The target was ribosomal-protein-alanine N-acetyltransferase from Salimicrobium halophilum, possibly a single domain of it. The site combined a helical surface, a β-sheet edge and a neighbouring helix, and the binder was a 91-residue miniprotein.

Target sequence: MSQSDFEEVKNLYTDENVRRFLGGPRRTFTLDEFADDVDAEQSWHWTVRKAGTNEFIGMISLATHHSGKDTEVSYQFLPKWWKKGYAKETVARVVTFAFEDLNLERVVAETQTANRPSCLLLERLGMEVIDNYERFGADQSLYSISDNRHF

Starting binder: FHDDNPGTLYAEGLPNEPVPLSTPNVFLRYAHEHAASDDPEVRREVRAARRWLLSRRDRYRAAGGRLDARDREYLAAIEAFLDRYGEEMAR

Structure prediction before any mutation:
Amino acid sequence: MSQSDFEEVKNLYTDENVRRFLGGPRRTFTLDEFADDVDAEQSWHWTVRKAGTNEFIGMISLATHHSGKDTEVSYQFLPKWWKKGYAKETVARVVTFAFEDLNLERVVAETQTANRPSCLLLERLGMEVIDNYERFGADQSLYSISDNRHF
Amino acid sequence: FHDDNPGTLYAEGLPNEPVPLSTPNVFLRYAHEHAASDDPEVRREVRAARRWLLSRRDRYRAAGGRLDARDREYLAAIEAFLDRYGEEMAR
């Protein structure tokens, strides 16, 4: 696996299956667009790679939710790595980072209601639905998890 | 139990501490692998990587003595790379 992280991230954004519930595959994804994302204030981005082999699995991000009020966790994983527990494990680590290192009181996640695997993932992470609304022509579920819920 | 291969999964750049996601390394690696390409689309991306590296260099230089050790290493790597390949990237 000798591709740069940019090329791997571009592959996520242009993949039909990855993007099915994220507005569809993008026709293009440029280094300038990637740079704008990673330079954005109050944002953090991680690549996820398989231990031992260093194979690219996906990416996870924290950034300001479009409401402007909360920090949202989002994720994209290549289809070959789905249903193997990697998303749950790695998203949980990012949520822990948000609470412990960024001192956030809560983290939100938004997913299409029809994206049942994503909804189940968020519920298994201990998140609860706090809102539902339509966006981009599809019903969205907004999930939340608060630092206080651990006691 | 939900993972057929429960082996260690470690997300690169997901430590208990913030790792600015190899952002300079992403641009440096792309530019290093592609700097000599004659493909016009790739040339545009290599020039974009160069613009980003120049901007980050200037931002690091402006921070001066306030850079932590990791960012000082990034600045040195960016400067060395631009010294060696900057003209080729600008093509």
């Amino acid at each position: 696996m000798s591709q740069s992280d940019f090329e791997e991230v571009k592959n996520l954004y242009t993949d039909e299956n990855v993007r099915r519930f994220l507005g569809g595959p993008r026709r293009t994804f440029t280094l300038d667009e990637f740079a704008d994302d990673v330079d954005a204030e109050q944002s953090w981005h991680w690549t996820v790679r398989k231990a031992g082999t260093n194979e690219f699995i996906g990416m996870i991000s924290l950034a300001t939710h479009h409401s402007g009020k909360d920090t949202e966790v989002s994720y994209q994983f290549l289809p070959k790595w789905w249903k193997k527990g990697y998303a749950k494990e790695t998203v949980a680590r990012v949520v822990t980072f948000a609470f412990e290192d960024l001192n956030l009181e809560r983290v939100v996640a938004e997913t299409q209601t029809a994206n049942r695997p994503s909804c189940l993932l968020l519920e298994r992470l201990g998140m609860e639905v706090i809102d539902n609304y339509e966006r981009f022509g599809a019903d969205q579920s907004l999930y939340s998890i608060s630092d206080n819920r651990h006691f | 139990f939900h993972d057929d291969n429960p082996g260690t999964l470690y997300a690169e750049g997901l430590p208990n501490e913030p790792v600015p996601l190899s952002t300079p390394n992403v641009f440096l690696r792309y530019a290093h692998e592609h700097a000599a390409s004659d493909d016009p689309e790739v040339r545009r991306e290599v020039r974009a990587a160069r613009r980003w590296l120049l901007s980050r260099r200037d931002r690091y230089r402006a921070a001066g003595g306030r850079l932590d050790a990791r960012d000082r290493e990034y600045l040195a790597a960016i400067e060395a790379f631009l010294d060696r390949y900057g003209e080729e990237m600008a093509r």

All structures and effects of mutation described here came from computational prediction, and none was measured.

At the start, the binder's first helix laid V26, F27 and Y30 against a hydrophobic patch formed by target F6, L31 and F34. Its second helix supplied E45, R51, W52 and R56 for polar contacts. Each round mutated the running best, initially this starting binder, and was compared with it.

## Round 1: A11W and E45V

With A11W and E45V, predicted binding was far weaker, and both were discarded. Binder A11, in a loop, had no lasting contact, whereas E45 rested on target T30 and hydrogen-bonded to the backbone of target L31. Valine cannot make that side-chain bond, a plausible cost, although the variant could not be placed reliably.

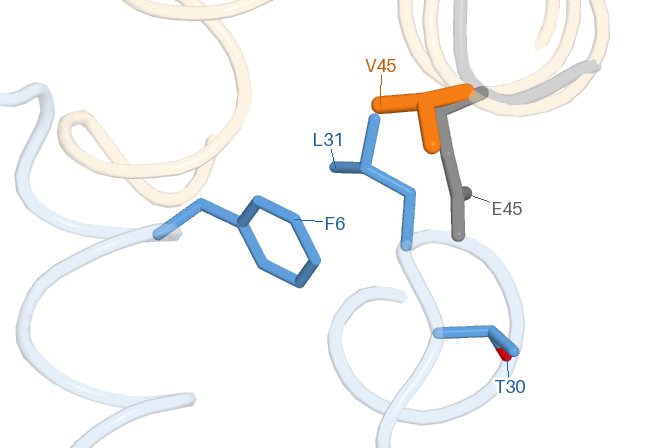
E45V laid onto the earlier pose near target F6, T30 and L31, with the old side chain gray, the new one orange and target residues blue. The close-ups each come from a single predicted structure, whose polar contacts are dashed; a bond that most other predictions lack is treated as absent in the text.

## Round 2: Y10F and E45R

Y10F with E45R was predicted to be strongly deleterious and was dropped. The binder's loop residue Y10 had only grazed the target. R45 traded the backbone hydrogen bond for packing on target F6 and a salt bridge to target E7, but lay near the like-charged target K10. Binder W52 also lost its bond to target D39. The new salt bridge apparently did not compensate.

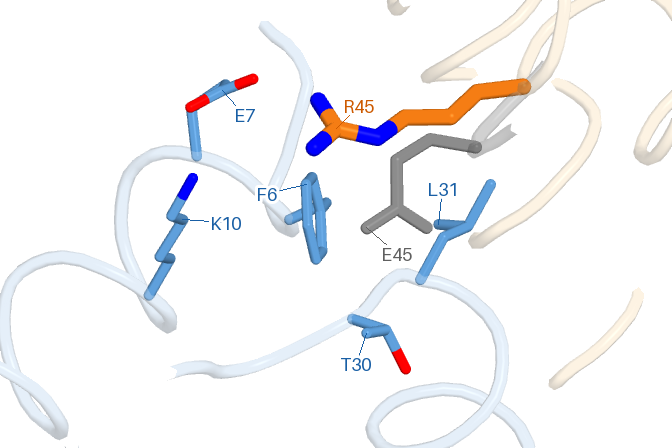
E45R with target F6, E7, K10, T30 and L31.

## Round 3: E45L and R56K

Together, E45L and R56K were predicted to diminish binding sharply, so neither was kept. Leucine removed the binder's hydrogen-bond acceptor at 45, while lysine shortened the side chain that had paired with target D39. No dependable pose emerged to show which mattered more.

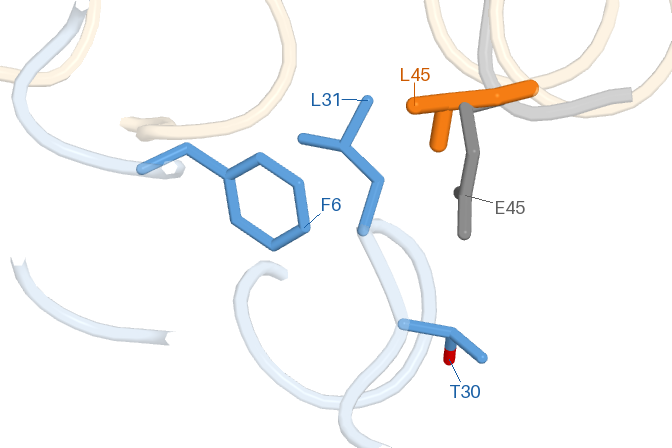
E45L laid onto the earlier pose near target F6, T30 and L31.

## Round 4: N16Q and E45L

Predicted binding was again much weaker with N16Q and E45L, and the starting binder remained the running best. Its strand residue N16 had made no steady contact, and the variant's placement was uncertain. Loss of binder E45 was the common thread so far, though it had never been mutated alone.

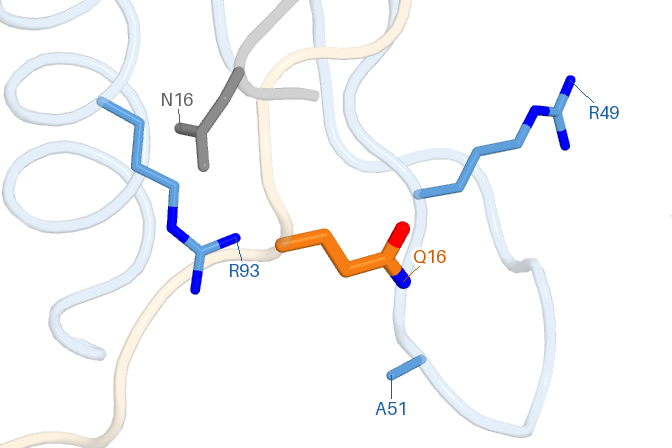
N16Q laid onto the earlier pose near target R49, A51 and R93.

## Round 5: G13A and R51F

G13A and R51F were predicted to be highly deleterious and were set aside. Phenylalanine could not reproduce the salt bridge from binder R51 to target D32. Binder G13 had no regular contact, but alanine may have restricted its loop. Without a trustworthy pose, both explanations stayed open.

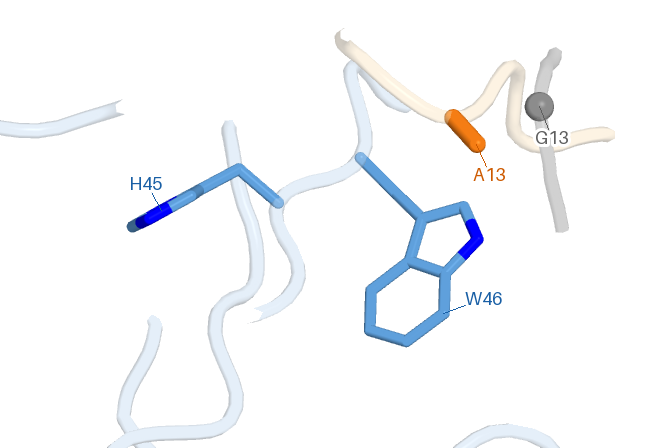
G13A with target H45 and W46.

## Round 6: E17L and P18I

The pair E17L and P18I was predicted to boost binding, and this variant became the running best. Neither strand position had held a contact before. In a shifted pose, binder L17 formed a backbone hydrogen bond with target R49 and touched target A51, while binder I18 settled against target W46, T90 and R93.

Proline lacks a backbone NH and fits poorly in β-strands, whereas isoleucine favors them. The pair probably helped the binder extend the target's sheet and cover nonpolar surface beside it.

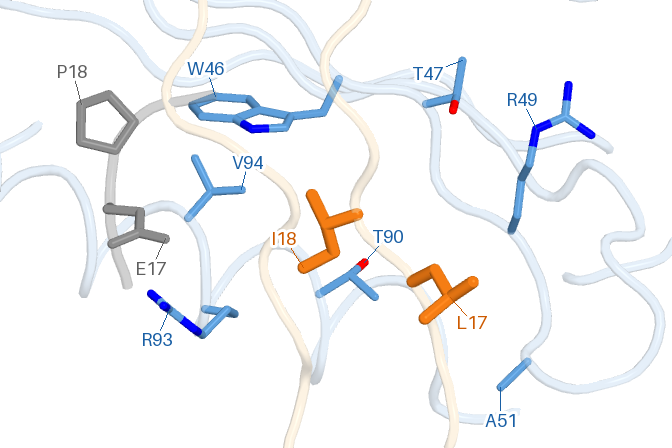
P18I and E17L, with the old binder laid onto the new pose, near target W46, R49, A51, T90 and R93.

## Round 7: E45R and R51K

E45R and R51K made predicted binding far weaker and were not retained. Arginine reversed the charge of the binder residue bonded to the target L31 backbone, and lysine altered the partner of target D32. The variant had no reliable pose, suggesting that the new strand contacts could not offset these changes.

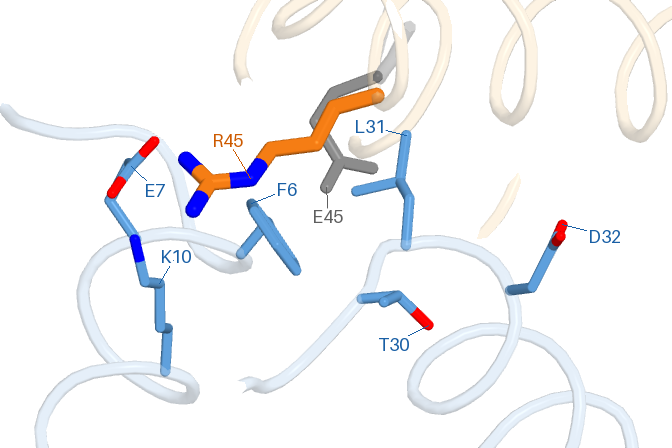
E45R with target F6, E7, K10, T30, L31 and D32.

## Round 8: G13Y and L17G

G13Y with L17G was predicted to diminish binding, leaving the running best unchanged. The pose moved, and binder Y13 found no steady partner where glycine had brushed target E89. Binder G17 kept the backbone bond to target R49 but lost contact with target A51. Lost packing and greater strand flexibility may both have contributed.

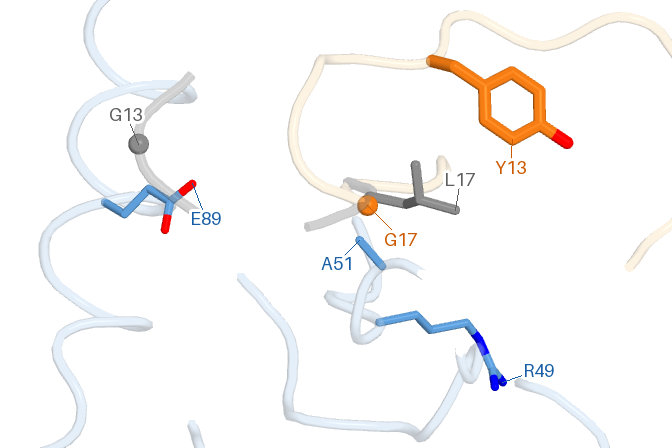
L17G and G13Y with target R49, A51 and E89.

## Round 9: I18F and V26N

For I18F and V26N, predicted binding was weaker, and the pair was rejected. Binder F18 kept isoleucine's partners and also reached target V48, I60 and V94. In the first helix, binder N26 still touched target D5 and F34, now placing a polar amide against an aromatic ring. Either that mismatch or crowding at 18 might have outweighed the wider contact.

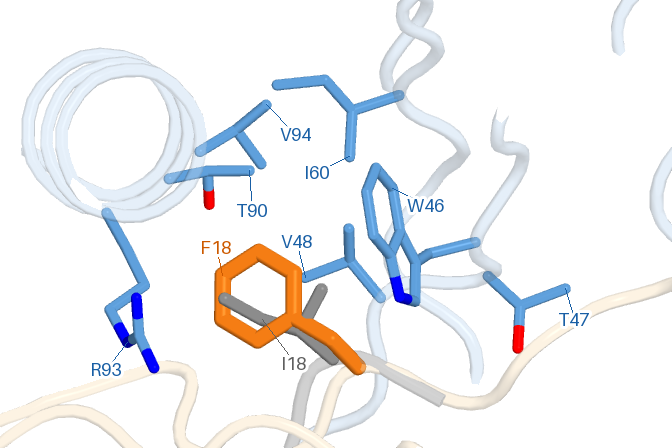
I18F with target W46, V48, I60, T90, R93 and V94.

## Round 10: P20D and F27L

P20D and F27L were predicted to be severely deleterious and went no further. Binder P20 had rested on target W46, which aspartate hardly reached. Binder F27 had covered target L31, F34, A35 and V38, but leucine retained only F34. Nonpolar packing thus thinned in both strand and helix, a likely reason for the decline.

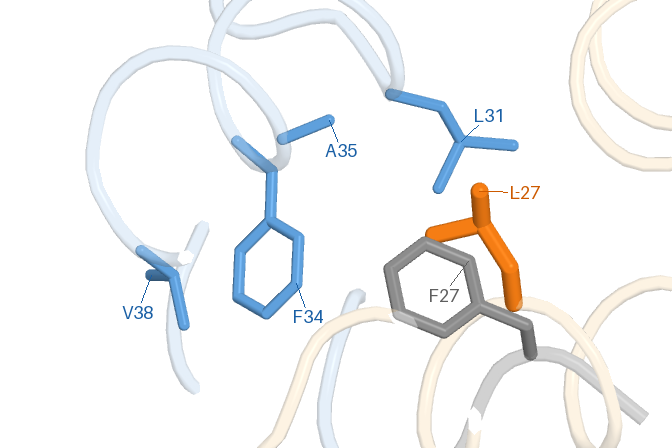
F27L with target L31, F34, A35 and V38.

## Round 11: V19T and F27M

With V19T and F27M, predicted binding was much stronger, and both entered the running best. Binder T19, β-branched like valine, preserved backbone pairing with target T47. Binder M27 touched only target L31, yet binder L21 gained target V38, and binder T23 gained target F34 and A35. Flexible methionine may have let its neighbours seat better while keeping the L31 contact that leucine had lost, but neither mutation was isolated.

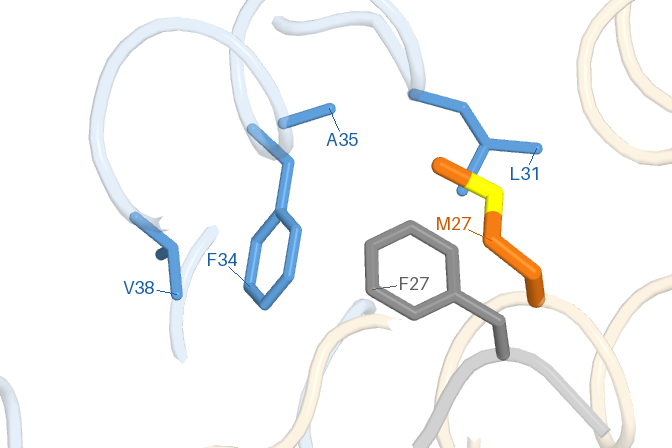
F27M with target L31, F34, A35 and V38.

## Round 12: L21Q and Y30F

L21Q and Y30F were predicted to diminish binding greatly and were abandoned. Binder L21, just after the strand, had nestled among target residues including V9, F34, V38 and M59, surroundings poorly suited to an amide. Binder Y30, lying on target F6 and L31, lost its hydroxyl. The variant could not be positioned with confidence.

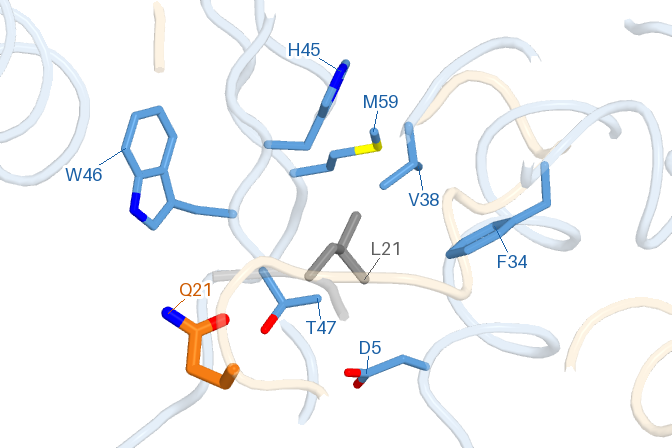
L21Q laid onto the earlier pose near target F34, V38, H45, T47 and M59.

## Round 13: D3Q and D4V

Predicted binding was far weaker with D3Q and D4V, so the running best stood. Neither binder loop position held a target contact before or after. The pose nevertheless shifted: binder G7 and T8 bonded to target T47, while binder L17 lost target R49 and A51. Removing the charges may have indirectly favored a different strand pairing.

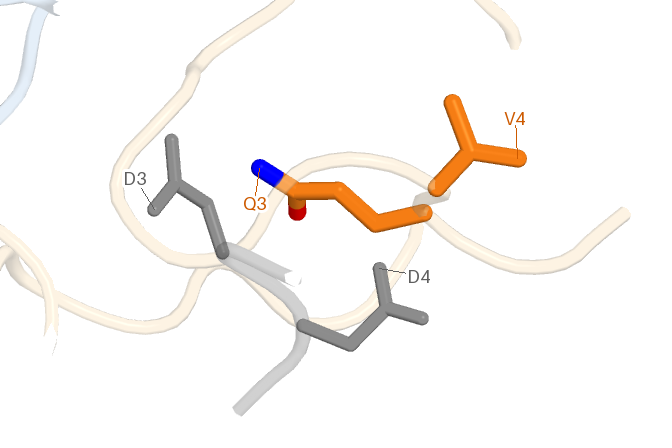
D4V and D3Q, with the old binder laid onto the new pose and no target residue near enough to draw.

## Round 14: L14I and E45Q

The combination of L14I and E45Q was predicted to be deleterious and was not adopted. In the binder's loop, I14 added target Y86 to an existing contact with target E89. Binder Q45 kept the backbone bond to target L31 but stopped packing on it, and binder T23 lost its bond to target D39. A neutral amide may be a poorer acceptor here than a carboxylate.

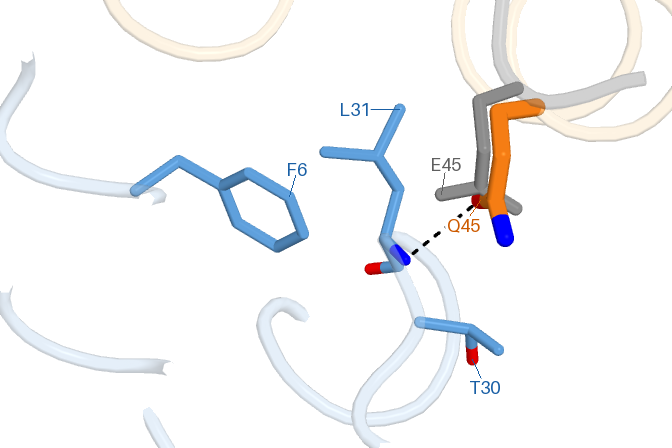
E45Q with target F6, T30 and L31.

## Round 15: Y30F and R51F

Y30F and R51F left predicted binding much weaker, and neither was carried forward. The binder lost its hydroxyl near target F6 and L31 and its salt bridge to target D32, and no credible pose resulted. Each mutation had appeared in an earlier unfavorable pair, so the cause remained ambiguous.

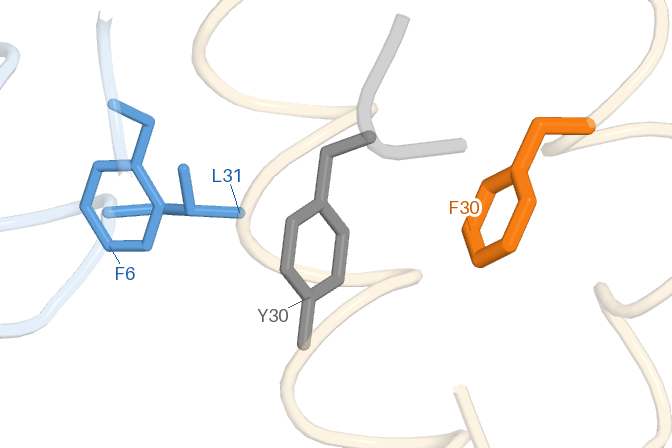
Y30F laid onto the earlier pose near target F6 and L31.

## Round 16: D3E and M27F

D3E with M27F was predicted to diminish binding steeply and was discarded. Binder position 3 still had no steady contact. The restored F27 touched target A35 as well as L31, and the pose shifted. This fitted a preference for methionine at 27, although position 3 had also changed in the unfavorable round 13.

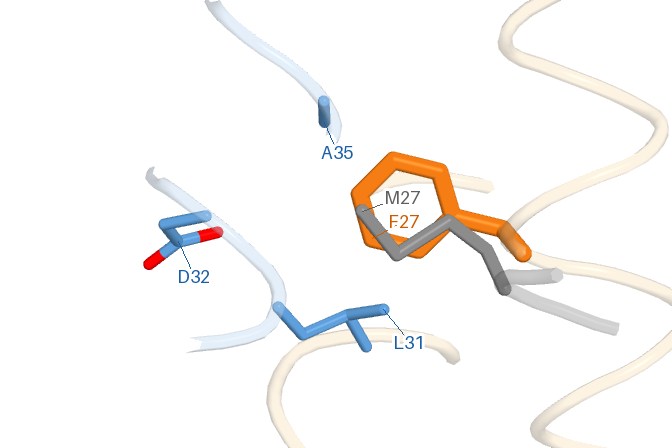
M27F with target L31, D32 and A35.

## Round 17: D4V and N16L

D4V and N16L were predicted to be roughly neutral and were not kept. Binder V4 stayed clear of the target. Binder N16 had touched target Y86 and hydrogen-bonded to target E89; leucine instead lay against target K50, Y86 and T90, perhaps an even exchange. The tolerance of D4V here suggested that round 13 reflected D3Q or the combination.

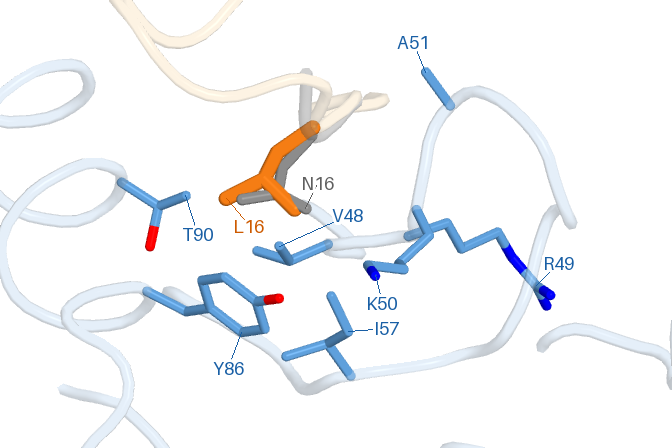
N16L with target K50, I57, Y86 and T90.

## Round 18: N16Y and R56Y

Predicted binding was about the same with N16Y and R56Y, and the running best stayed. Binder Y16 kept the bond to target E89 and spread onto target I57 and T90. Binder Y56 replaced a salt bridge to target D39 with a hydrogen bond, while binder W52 switched its bond from target D39 to D32. Gains and losses may have cancelled.

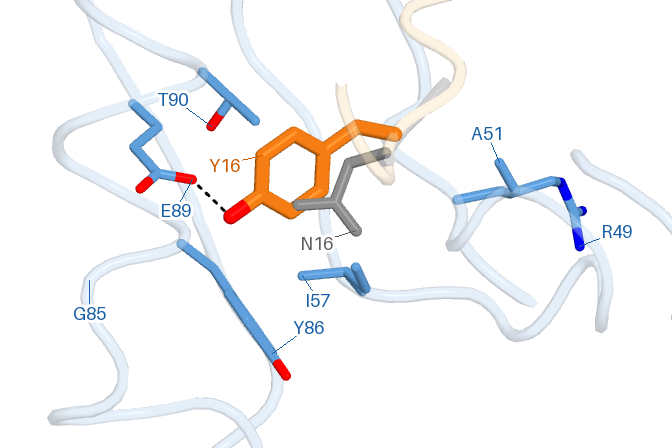
N16Y with target I57, Y86, E89 and T90.

## What the predictions favor

The best design came from round 11 and carried E17L, P18I, V19T and F27M. Its modelled interface was confident, and its predicted binding was far stronger than that of the starting binder.

Final binder: FHDDNPGTLYAEGLPNLITPLSTPNVMLRYAHEHAASDDPEVRREVRAARRWLLSRRDRYRAAGGRLDARDREYLAAIEAFLDRYGEEMAR

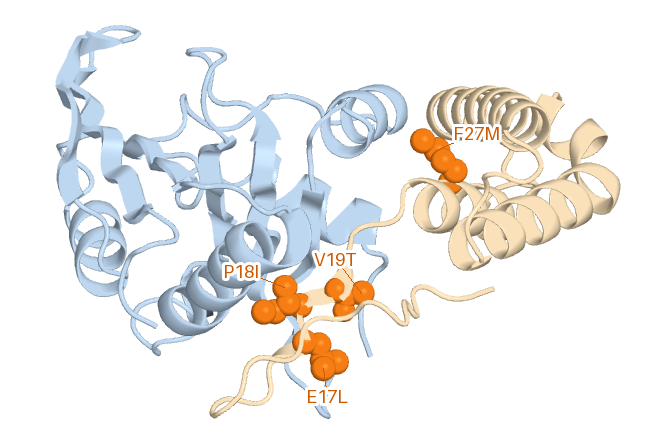
The final complex, with the target pale blue, the binder pale orange and side chains differing from the start as orange spheres.

Because mutations came in pairs, single-position preferences remain inferences. The predictions favor a binder strand that pairs with the backbone of target H45, T47 and R49, with leucine at 17, isoleucine at 18, threonine at 19 and proline at 20. Binder position 16 appears tolerant of asparagine, leucine or tyrosine.

The target's hydrophobic surface is best served, in these models, by binder L21 and a helix presenting T23, V26, M27 and Y30. At the polar rim, the predictions favor binder E45 for the target L31 backbone, R51 for target D32, and hydrogen-bond donors at 52 and 56 for target D39.

They argue against replacing binder E45 or R51, putting glycine at 17, introducing polar side chains at 20, 21 or 26, and disturbing D3 despite its lack of contacts. Extra bulk at 18 or 27 is also suspect, since a side chain that touched more of the target did not reliably bring stronger predicted binding.